The target is an Immunity protein 45 domain-containing protein from Hyphomicrobiales, possibly a single domain of it: MSLIRLADWPDSMIYTGMRLRFPAILPYEDWVEFMLVVIPDQENALLVATGYKAGRIPQVLPPDAGPTGAVSCKWLMENWTKWVFPSTPPEQVWVVPAADPPSAAQ

The starting binder is an antibody Fv, with a heavy and a light chain: VH: QVQLVQSGAEVAKPGTSVKLSCKASGYDFTKYLIQWVKQRPGQGLEWIGTISPKTGLAGYAQKFQGKATLTADKSSKTVYMHLSSLASEDSAVYYCARLEENEEEGEDYWGQGTSVTVSS VL: DIVMTQSHLSMSTSLGDPVSITCKASQDIYNDLAWYQQKPGQSPRRLIYSASDRDIGVPDRFTGSGAGTDFTFTISSVQAEDLAVYYCQQFLILPFTFGGGTKLEIK

Predicted starting complex, target first:
Amino acid sequence: MSLIRLADWPDSMIYTGMRLRFPAILPYEDWVEFMLVVIPDQENALLVATGYKAGRIPQVLPPDAGPTGAVSCKWLMENWTKWVFPSTPPEQVWVVPAADPPSAAQ
Amino acid sequence: QVQLVQSGAEVAKPGTSVKLSCKASGYDFTKYLIQWVKQRPGQGLEWIGTISPKTGLAGYAQKFQGKATLTADKSSKTVYMHLSSLASEDSAVYYCARLEENEEEGEDYWGQGTSVTVSS
Amino acid sequence: DIVMTQSHLSMSTSLGDPVSITCKASQDIYNDLAWYQQKPGQSPRRLIYSASDRDIGVPDRFTGSGAGTDFTFTISSVQAEDLAVYYCQQFLILPFTFGGGTKLEIK
């Protein structure tokens, strides 16, 4: 029912397709979601999932963040302001599960 | 008619702090972010941080984390930058500038700059 | 942080000649780039946003082009009032970093 904060996430990892939702400022809207993706050369990256900048990749994560396809929650908490978004403390970040399989358009 | 008016020049001793202001007029203060930029004598532009007057959220370049603190006062339509633990490398001109919102593209506004001199 | 590189610290040109100033980003920034002019003793002024869009009141001789990592700012016919330092700034993600600047000198 409710989303779970990154700080309270029960798994040690965030996986591809999951999104990190947080309050933001320019270049994004008041709230933004970054989705974990894998890009060429097996690198983890964060893709903007919402708003006017959706589809862009502002950040390619270092190997220390985790193995391909997964990023450590501990690493994210410790490195959030340097690597992801400096205006938002990581305690304000929520984890959004990967989207359910789609149904027919309504 | 949009204006950003910055506070006057500052001379400060090392180890002290200063608070610079950037007063906005001629537009809806809460609609646009304000960025702050540093320029040392004869040097290029260096981005410090930005603040949303609407939400109070601010973001900083890592170099300025802990050095600069941005706040906004809606009632006076003023953004402040507090610089702590001043050193000689903090001697610079500091600019505030309005960041464009997507819908109102094509307009740019900067303050006149505030000179800070840290004398030993 | 995204590093913005302007490879030329200065460039000299003659009145009426074209000049191009380049800016390279350390990663793909799409079109999230602006160009600024700073005349001696003045605040910076944005001329171009979104890589190629001129601000209101900016003369047609100023153009921007490029996308991704390689960007070019061009003055088609340099005039005396164009003596300035030119900077690029990226807006893909915080911190919104500037290039080091290119000083345009006019012979």

The site is mostly loops. One target stretch runs from Pro23 to Asp30, hydrophobic at first and acidic at the end. Another, from Tyr52 to Gln59, carries the positive charges of Lys53 and Arg56, and a third spans Phe85 to Thr88. Binder residues are labelled heavy or light and numbered sequentially along each chain, with no antibody numbering scheme; unlabelled residues are the target's.

Every structure and binding effect here is a computational prediction, not a measurement. Each trial is built on and compared with the baseline, the best design up to that point.

The first trial, light Y30V + I93V, is predicted to bind worse. In the baseline, light Tyr30 lies against Arg56 and hydrogen-bonds to the Ile57 backbone, while light Ile93 rests on Pro58. Valine shortens both side chains, but the variant has no reliable modelled pose, so its contacts are unknown.

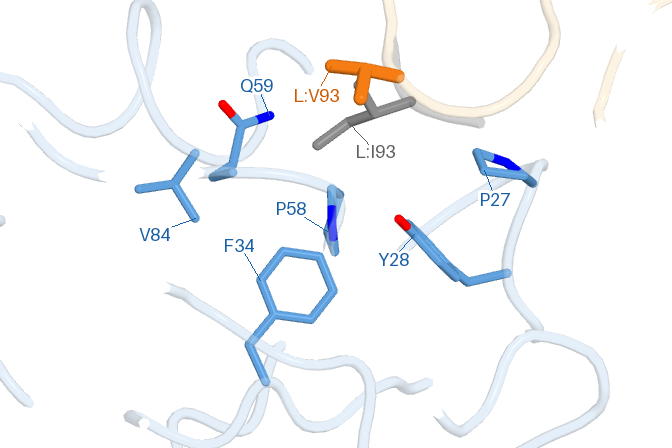
Light I93V near target Pro27, Tyr28, Phe34 and Pro58, with the old side chain gray, the new one orange and target residues blue. The close-ups each come from a single predicted structure, whose polar contacts are dashed; a bond that most other predictions lack is treated as absent in the text.

With heavy L33R + light Y30N, computed binding goes down. Heavy Leu33 normally sits on Ile25 and Leu26, a greasy spot for a charged arginine, and asparagine lacks the ring of light Tyr30. Either could hurt, and again the model cannot place the binder with confidence.

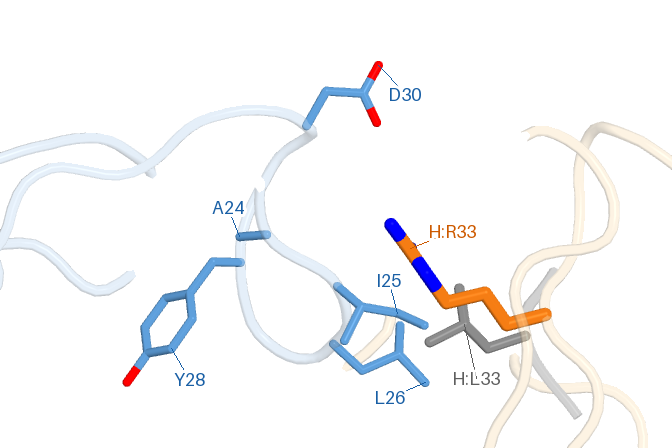
Heavy L33R beside target Ile25, Leu26 and Asp30.

Heavy L33Y + L57M is predicted to bind far better and becomes the baseline. Heavy Tyr33 keeps the contacts with Ile25 and Leu26. Heavy Leu57 reached only Ile25, whereas the longer, flexible methionine also covers Pro23, Ala24 and Ser87. That wider coverage is a plausible source of the gain, though neither replacement is tested alone.

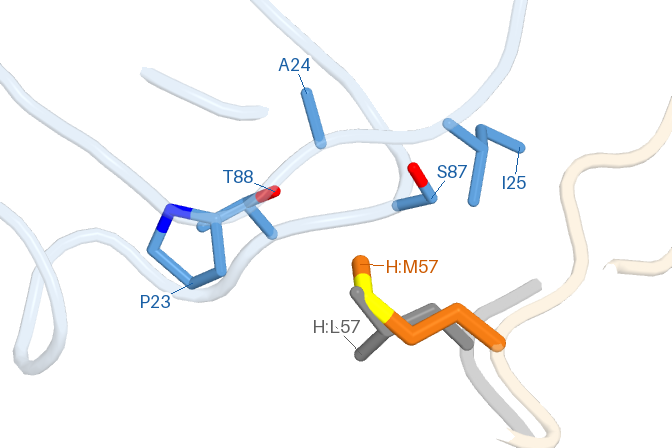
Heavy L57M among target Pro23, Ala24, Ile25 and Ser87.

Light F96L makes the design more likely to bind, by the model, and is carried forward. The phenylalanine touched Leu26 and Pro27; the leucine keeps only Pro27. Meanwhile light Phe91 picks up Leu26, and light Ile93 reaches Phe34 and Phe85, so the smaller side chain may let its neighbors settle closer.

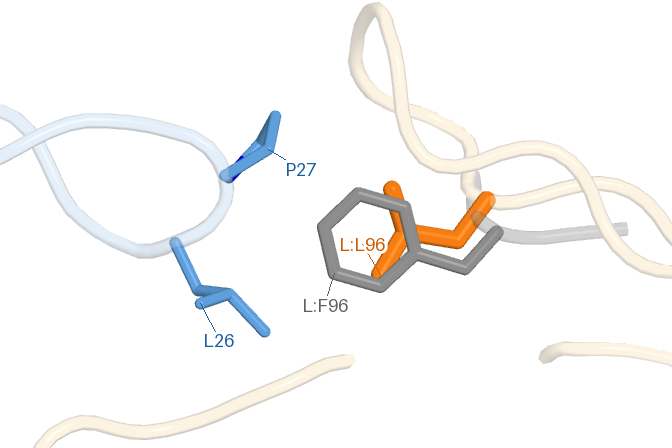
Light F96L next to target Leu26 and Pro27.

After light L94M, computed binding is about level, and the baseline stands. Methionine holds Ile25, Phe85 and Pro86 as the leucine does, but lets go of Pro27. Gains and losses elsewhere, many around Leu26, appear to cancel out.

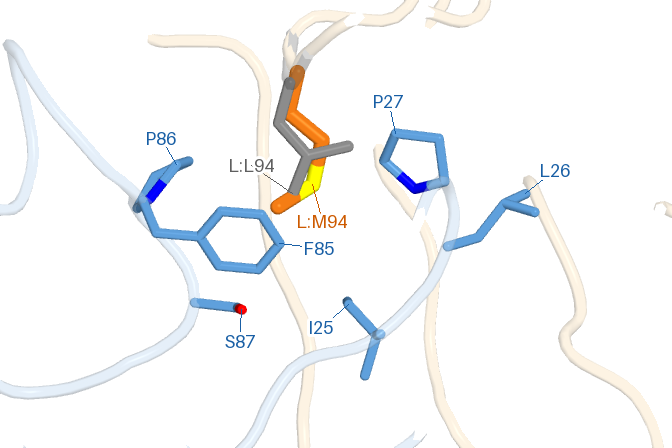
Light L94M with target Ile25, Pro27, Phe85 and Pro86.

Heavy E101D + light L92N sends computed binding sharply down. Either acid at heavy 101 only grazes Leu26. Light Asn92 preserves the leucine's backbone hydrogen bond to Tyr28 and its contact with Pro58, but no longer leans on Arg56, and light Asp32 stops packing against Lys53. The polar replacement at light 92 is the likelier cause.

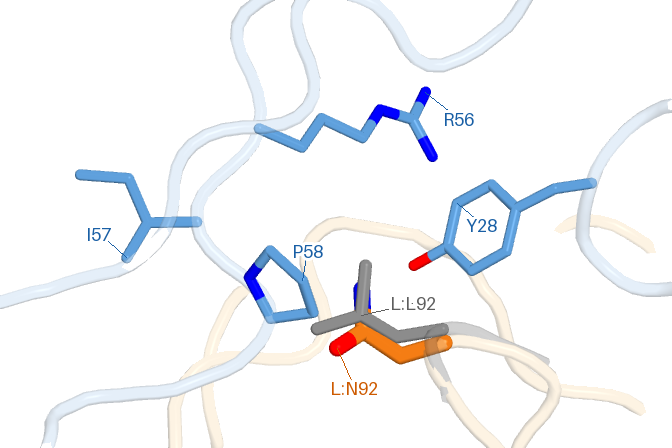
Light L92N near target Tyr28, Arg56 and Pro58.

Light Y30K is predicted to bind much worse. Lysine still lies along Arg56, as light Asp32 now does too, but the tyrosine's hydrogen bond to the Ile57 backbone is gone. Losing that bond and setting a positive charge beside arginine probably both cost something.

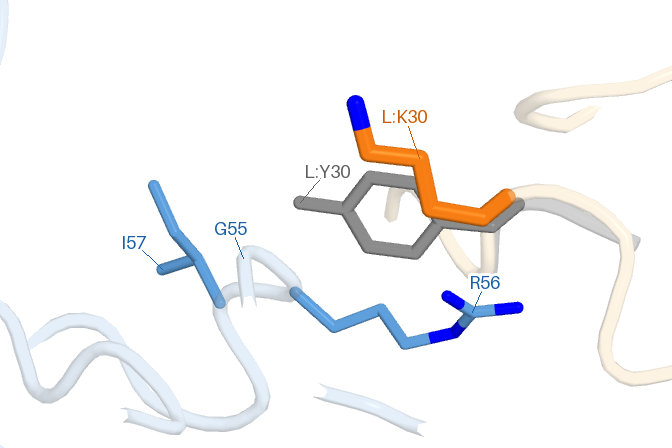
Light Y30K alongside target Arg56 and Ile57.

The pair light D28T + L94Y is far less likely to bind, by the model. Neither residue at light 28 makes lasting contact. Light Tyr94 adds packing and a backbone hydrogen bond at Leu26 but loses Phe85, while light Ile93 slips off Phe34 and Phe85. The ring may be too bulky here, although its effect is not isolated.

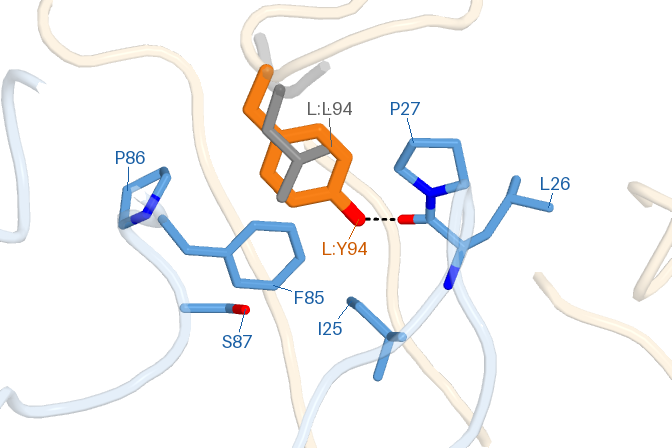
Light L94Y between target Leu26, Pro27, Phe85 and Pro86.

Heavy E101D alone leaves computed binding essentially unchanged and is not kept. Aspartate, like glutamate, just brushes Leu26, and a new salt bridge from heavy Glu103 to Lys53 brings no clear benefit. This points to light L92N as the cause of the pair's earlier drop.

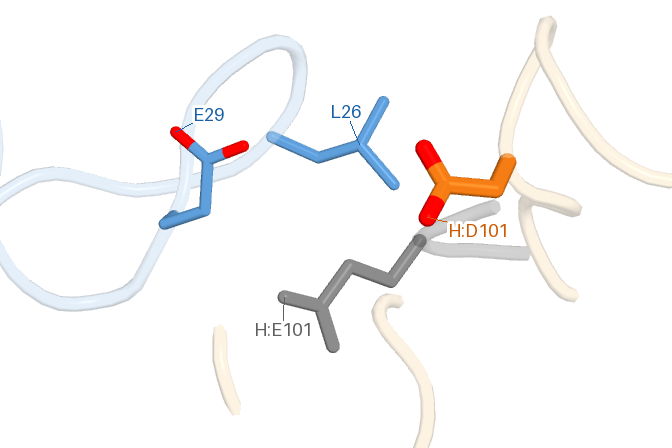
Heavy E101D near target Leu26 and Glu29.

With light L92H, computed binding falls steeply. Histidine loses the leucine's backbone hydrogen bond to Tyr28 and its firm packing on Arg56 and Pro58. Light Gln27 also loses its bond to the Pro58 backbone. A rigid polar ring seems to unseat this region, and new heavy chain contacts at Tyr28 and Asp30 do not compensate.

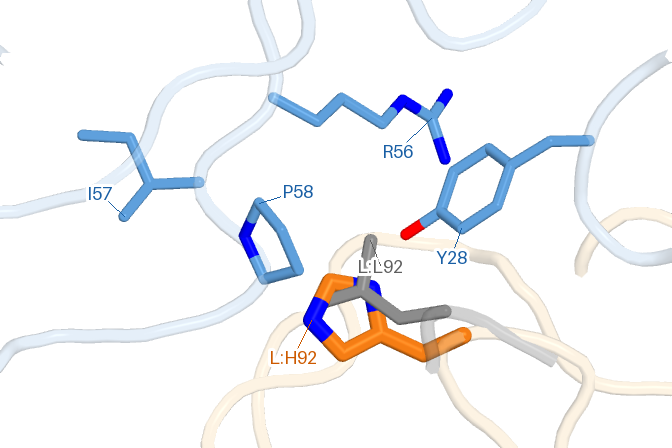
Light L92H facing target Tyr28, Arg56, Ile57 and Pro58.

Heavy G59Y is predicted to bind far worse. Tyrosine packs against Pro86 and Ser87, where glycine hardly met the target. However, light Phe91 comes off Leu26, light Leu92 off Arg56 and light Ile93 off Phe34, suggesting that the large ring shifts the binder.

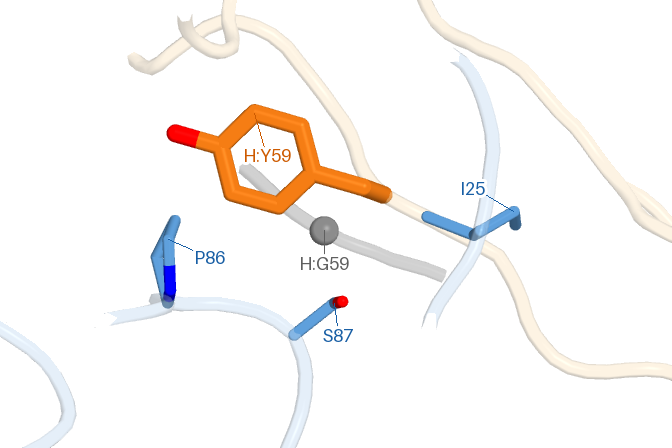
Heavy G59Y by target Ile25, Pro86 and Ser87.

Computed binding goes up with heavy G59S + E101L, which becomes the baseline. Heavy Ser59 stays at the fringe of contact, while heavy Leu101 packs on Tyr28 and Glu29, which the glutamate did not. Heavy Ser52 gains Ile25 and heavy Met57 gains Thr88, though light Ile93 leaves Phe34 and Phe85. Trading an acid for a hydrophobe near Glu29 makes chemical sense, but the credit belongs to the pair.

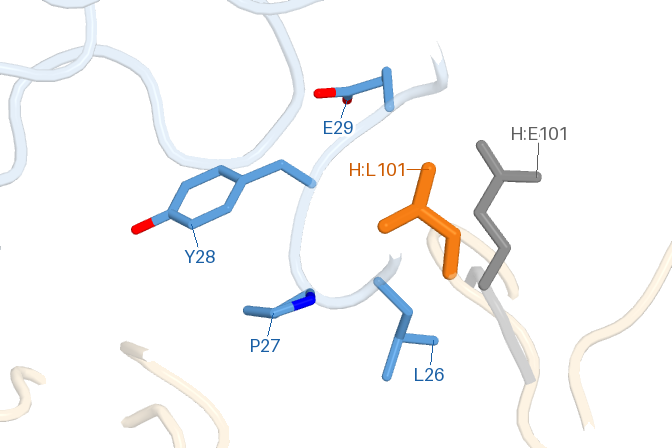
Heavy E101L against target Tyr28 and Glu29.

Light F91Y + L94Y makes binding much less likely, by the model. Light 91 keeps its backbone hydrogen bond to Lys53. Light Tyr94 gives up Pro27 and bonds to the Ser87 backbone, while heavy Leu99 and heavy Leu101 lose their packing on Leu26, Tyr28 and Glu29. Added bulk may be displacing the heavy CDR3 loop.

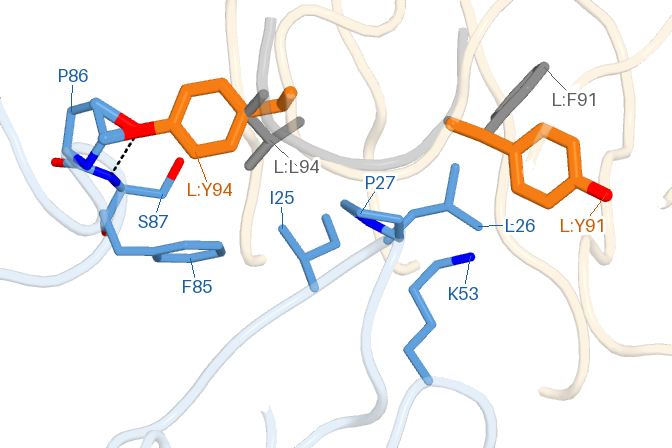
Light L94Y and F91Y with target Leu26, Pro27, Lys53, Pro86 and Ser87.

For light Y30R + L92Y, the predicted result is a large drop in binding. Both new side chains only skim the target, and the hydrogen bonds from these positions to Ile57 and Tyr28 disappear, as do those from light Gln27, light Asn31 and light Phe91. This fits the earlier results for a positive charge at light 30 and a ring at light 92.

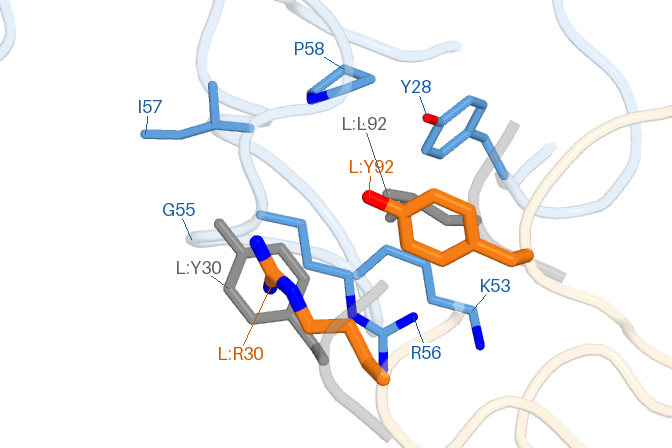
Light L92Y and Y30R around target Tyr28, Arg56, Ile57 and Pro58.

Heavy T55M + light D32E is predicted to bind worse. Heavy Met55 packs on Asp30, which threonine scarcely reached. Light Glu32 keeps the aspartate's salt bridges to Lys53 and Arg56 and adds packing on both, but light Phe91 loses its backbone bond to Lys53. The contacts do not clearly explain the decline.

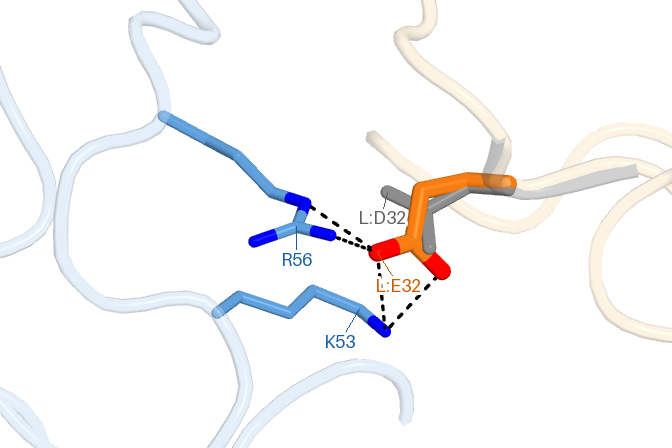
Light D32E facing target Lys53 and Arg56.

Light L96I brings computed binding down a long way. Isoleucine contacts Leu26 instead of Pro27, and heavy Leu101 loses Tyr28. Since the two side chains are isomers, shape is the likely issue: isoleucine branches closer to the backbone.

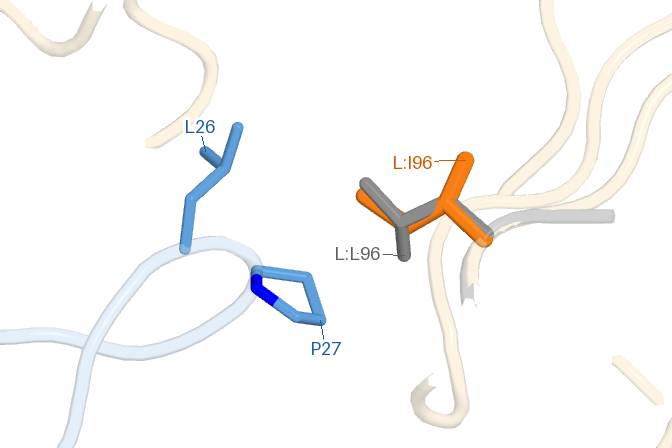
Light L96I beside target Leu26 and Pro27.

With heavy E100D + L101S, the design is less likely to bind, by the model. Heavy 100 loses its faint touch on Leu26, and heavy Ser101 gives up the packing on Tyr28 and Glu29. New hydrogen bonds from heavy Tyr33 to Tyr28 and Asp30 do not make up the difference. This supports a role for heavy Leu101 without isolating it.

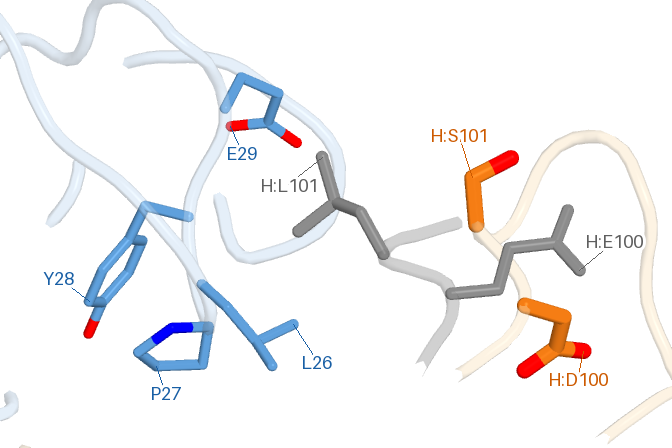
Heavy L101S and E100D near target Leu26, Tyr28 and Glu29.

The best design carries heavy L33Y + L57M + G59S + E101L and light F96L. It has a confidently modelled interface and is predicted to bind far better than the start: VH: QVQLVQSGAEVAKPGTSVKLSCKASGYDFTKYYIQWVKQRPGQGLEWIGTISPKTGMASYAQKFQGKATLTADKSSKTVYMHLSSLASEDSAVYYCARLELNEEEGEDYWGQGTSVTVSS VL: DIVMTQSHLSMSTSLGDPVSITCKASQDIYNDLAWYQQKPGQSPRRLIYSASDRDIGVPDRFTGSGAGTDFTFTISSVQAEDLAVYYCQQFLILPLTFGGGTKLEIK

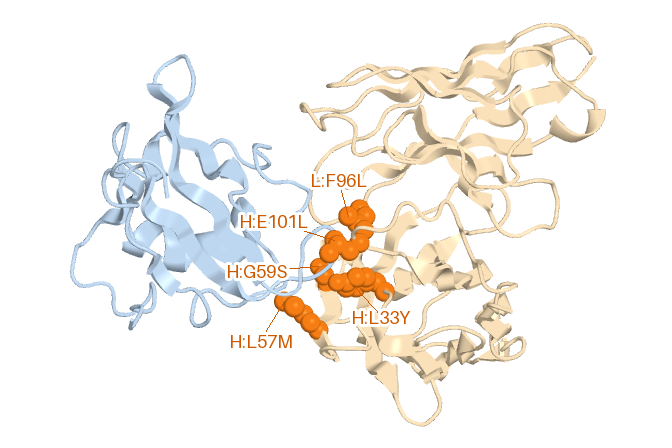
The whole final complex, with the target pale blue, the binder pale orange and side chains that differ from the start as orange spheres.

For this target, the predictions favor well-fitted hydrophobic cover over the Pro23 to Glu29 stretch: tyrosine at heavy 33, methionine at heavy 57, and leucine at heavy 99, heavy 101 and light 96. Light 94 suits leucine or methionine against Phe85 and Pro86, and heavy 59 does best small. Around Lys53 to Pro58, the favored residues are light Tyr30, light Leu92 and the salt-bridging light Asp32, while heavy Lys54 pairs with Asp30 on the acidic side.

The predictions argue against a positive charge at light 30, polar or ring side chains at light 92, isoleucine at light 96, and tyrosine at heavy 59 or, less certainly, light 94. A new contact tends to be a poor trade when it dislodges those already in place.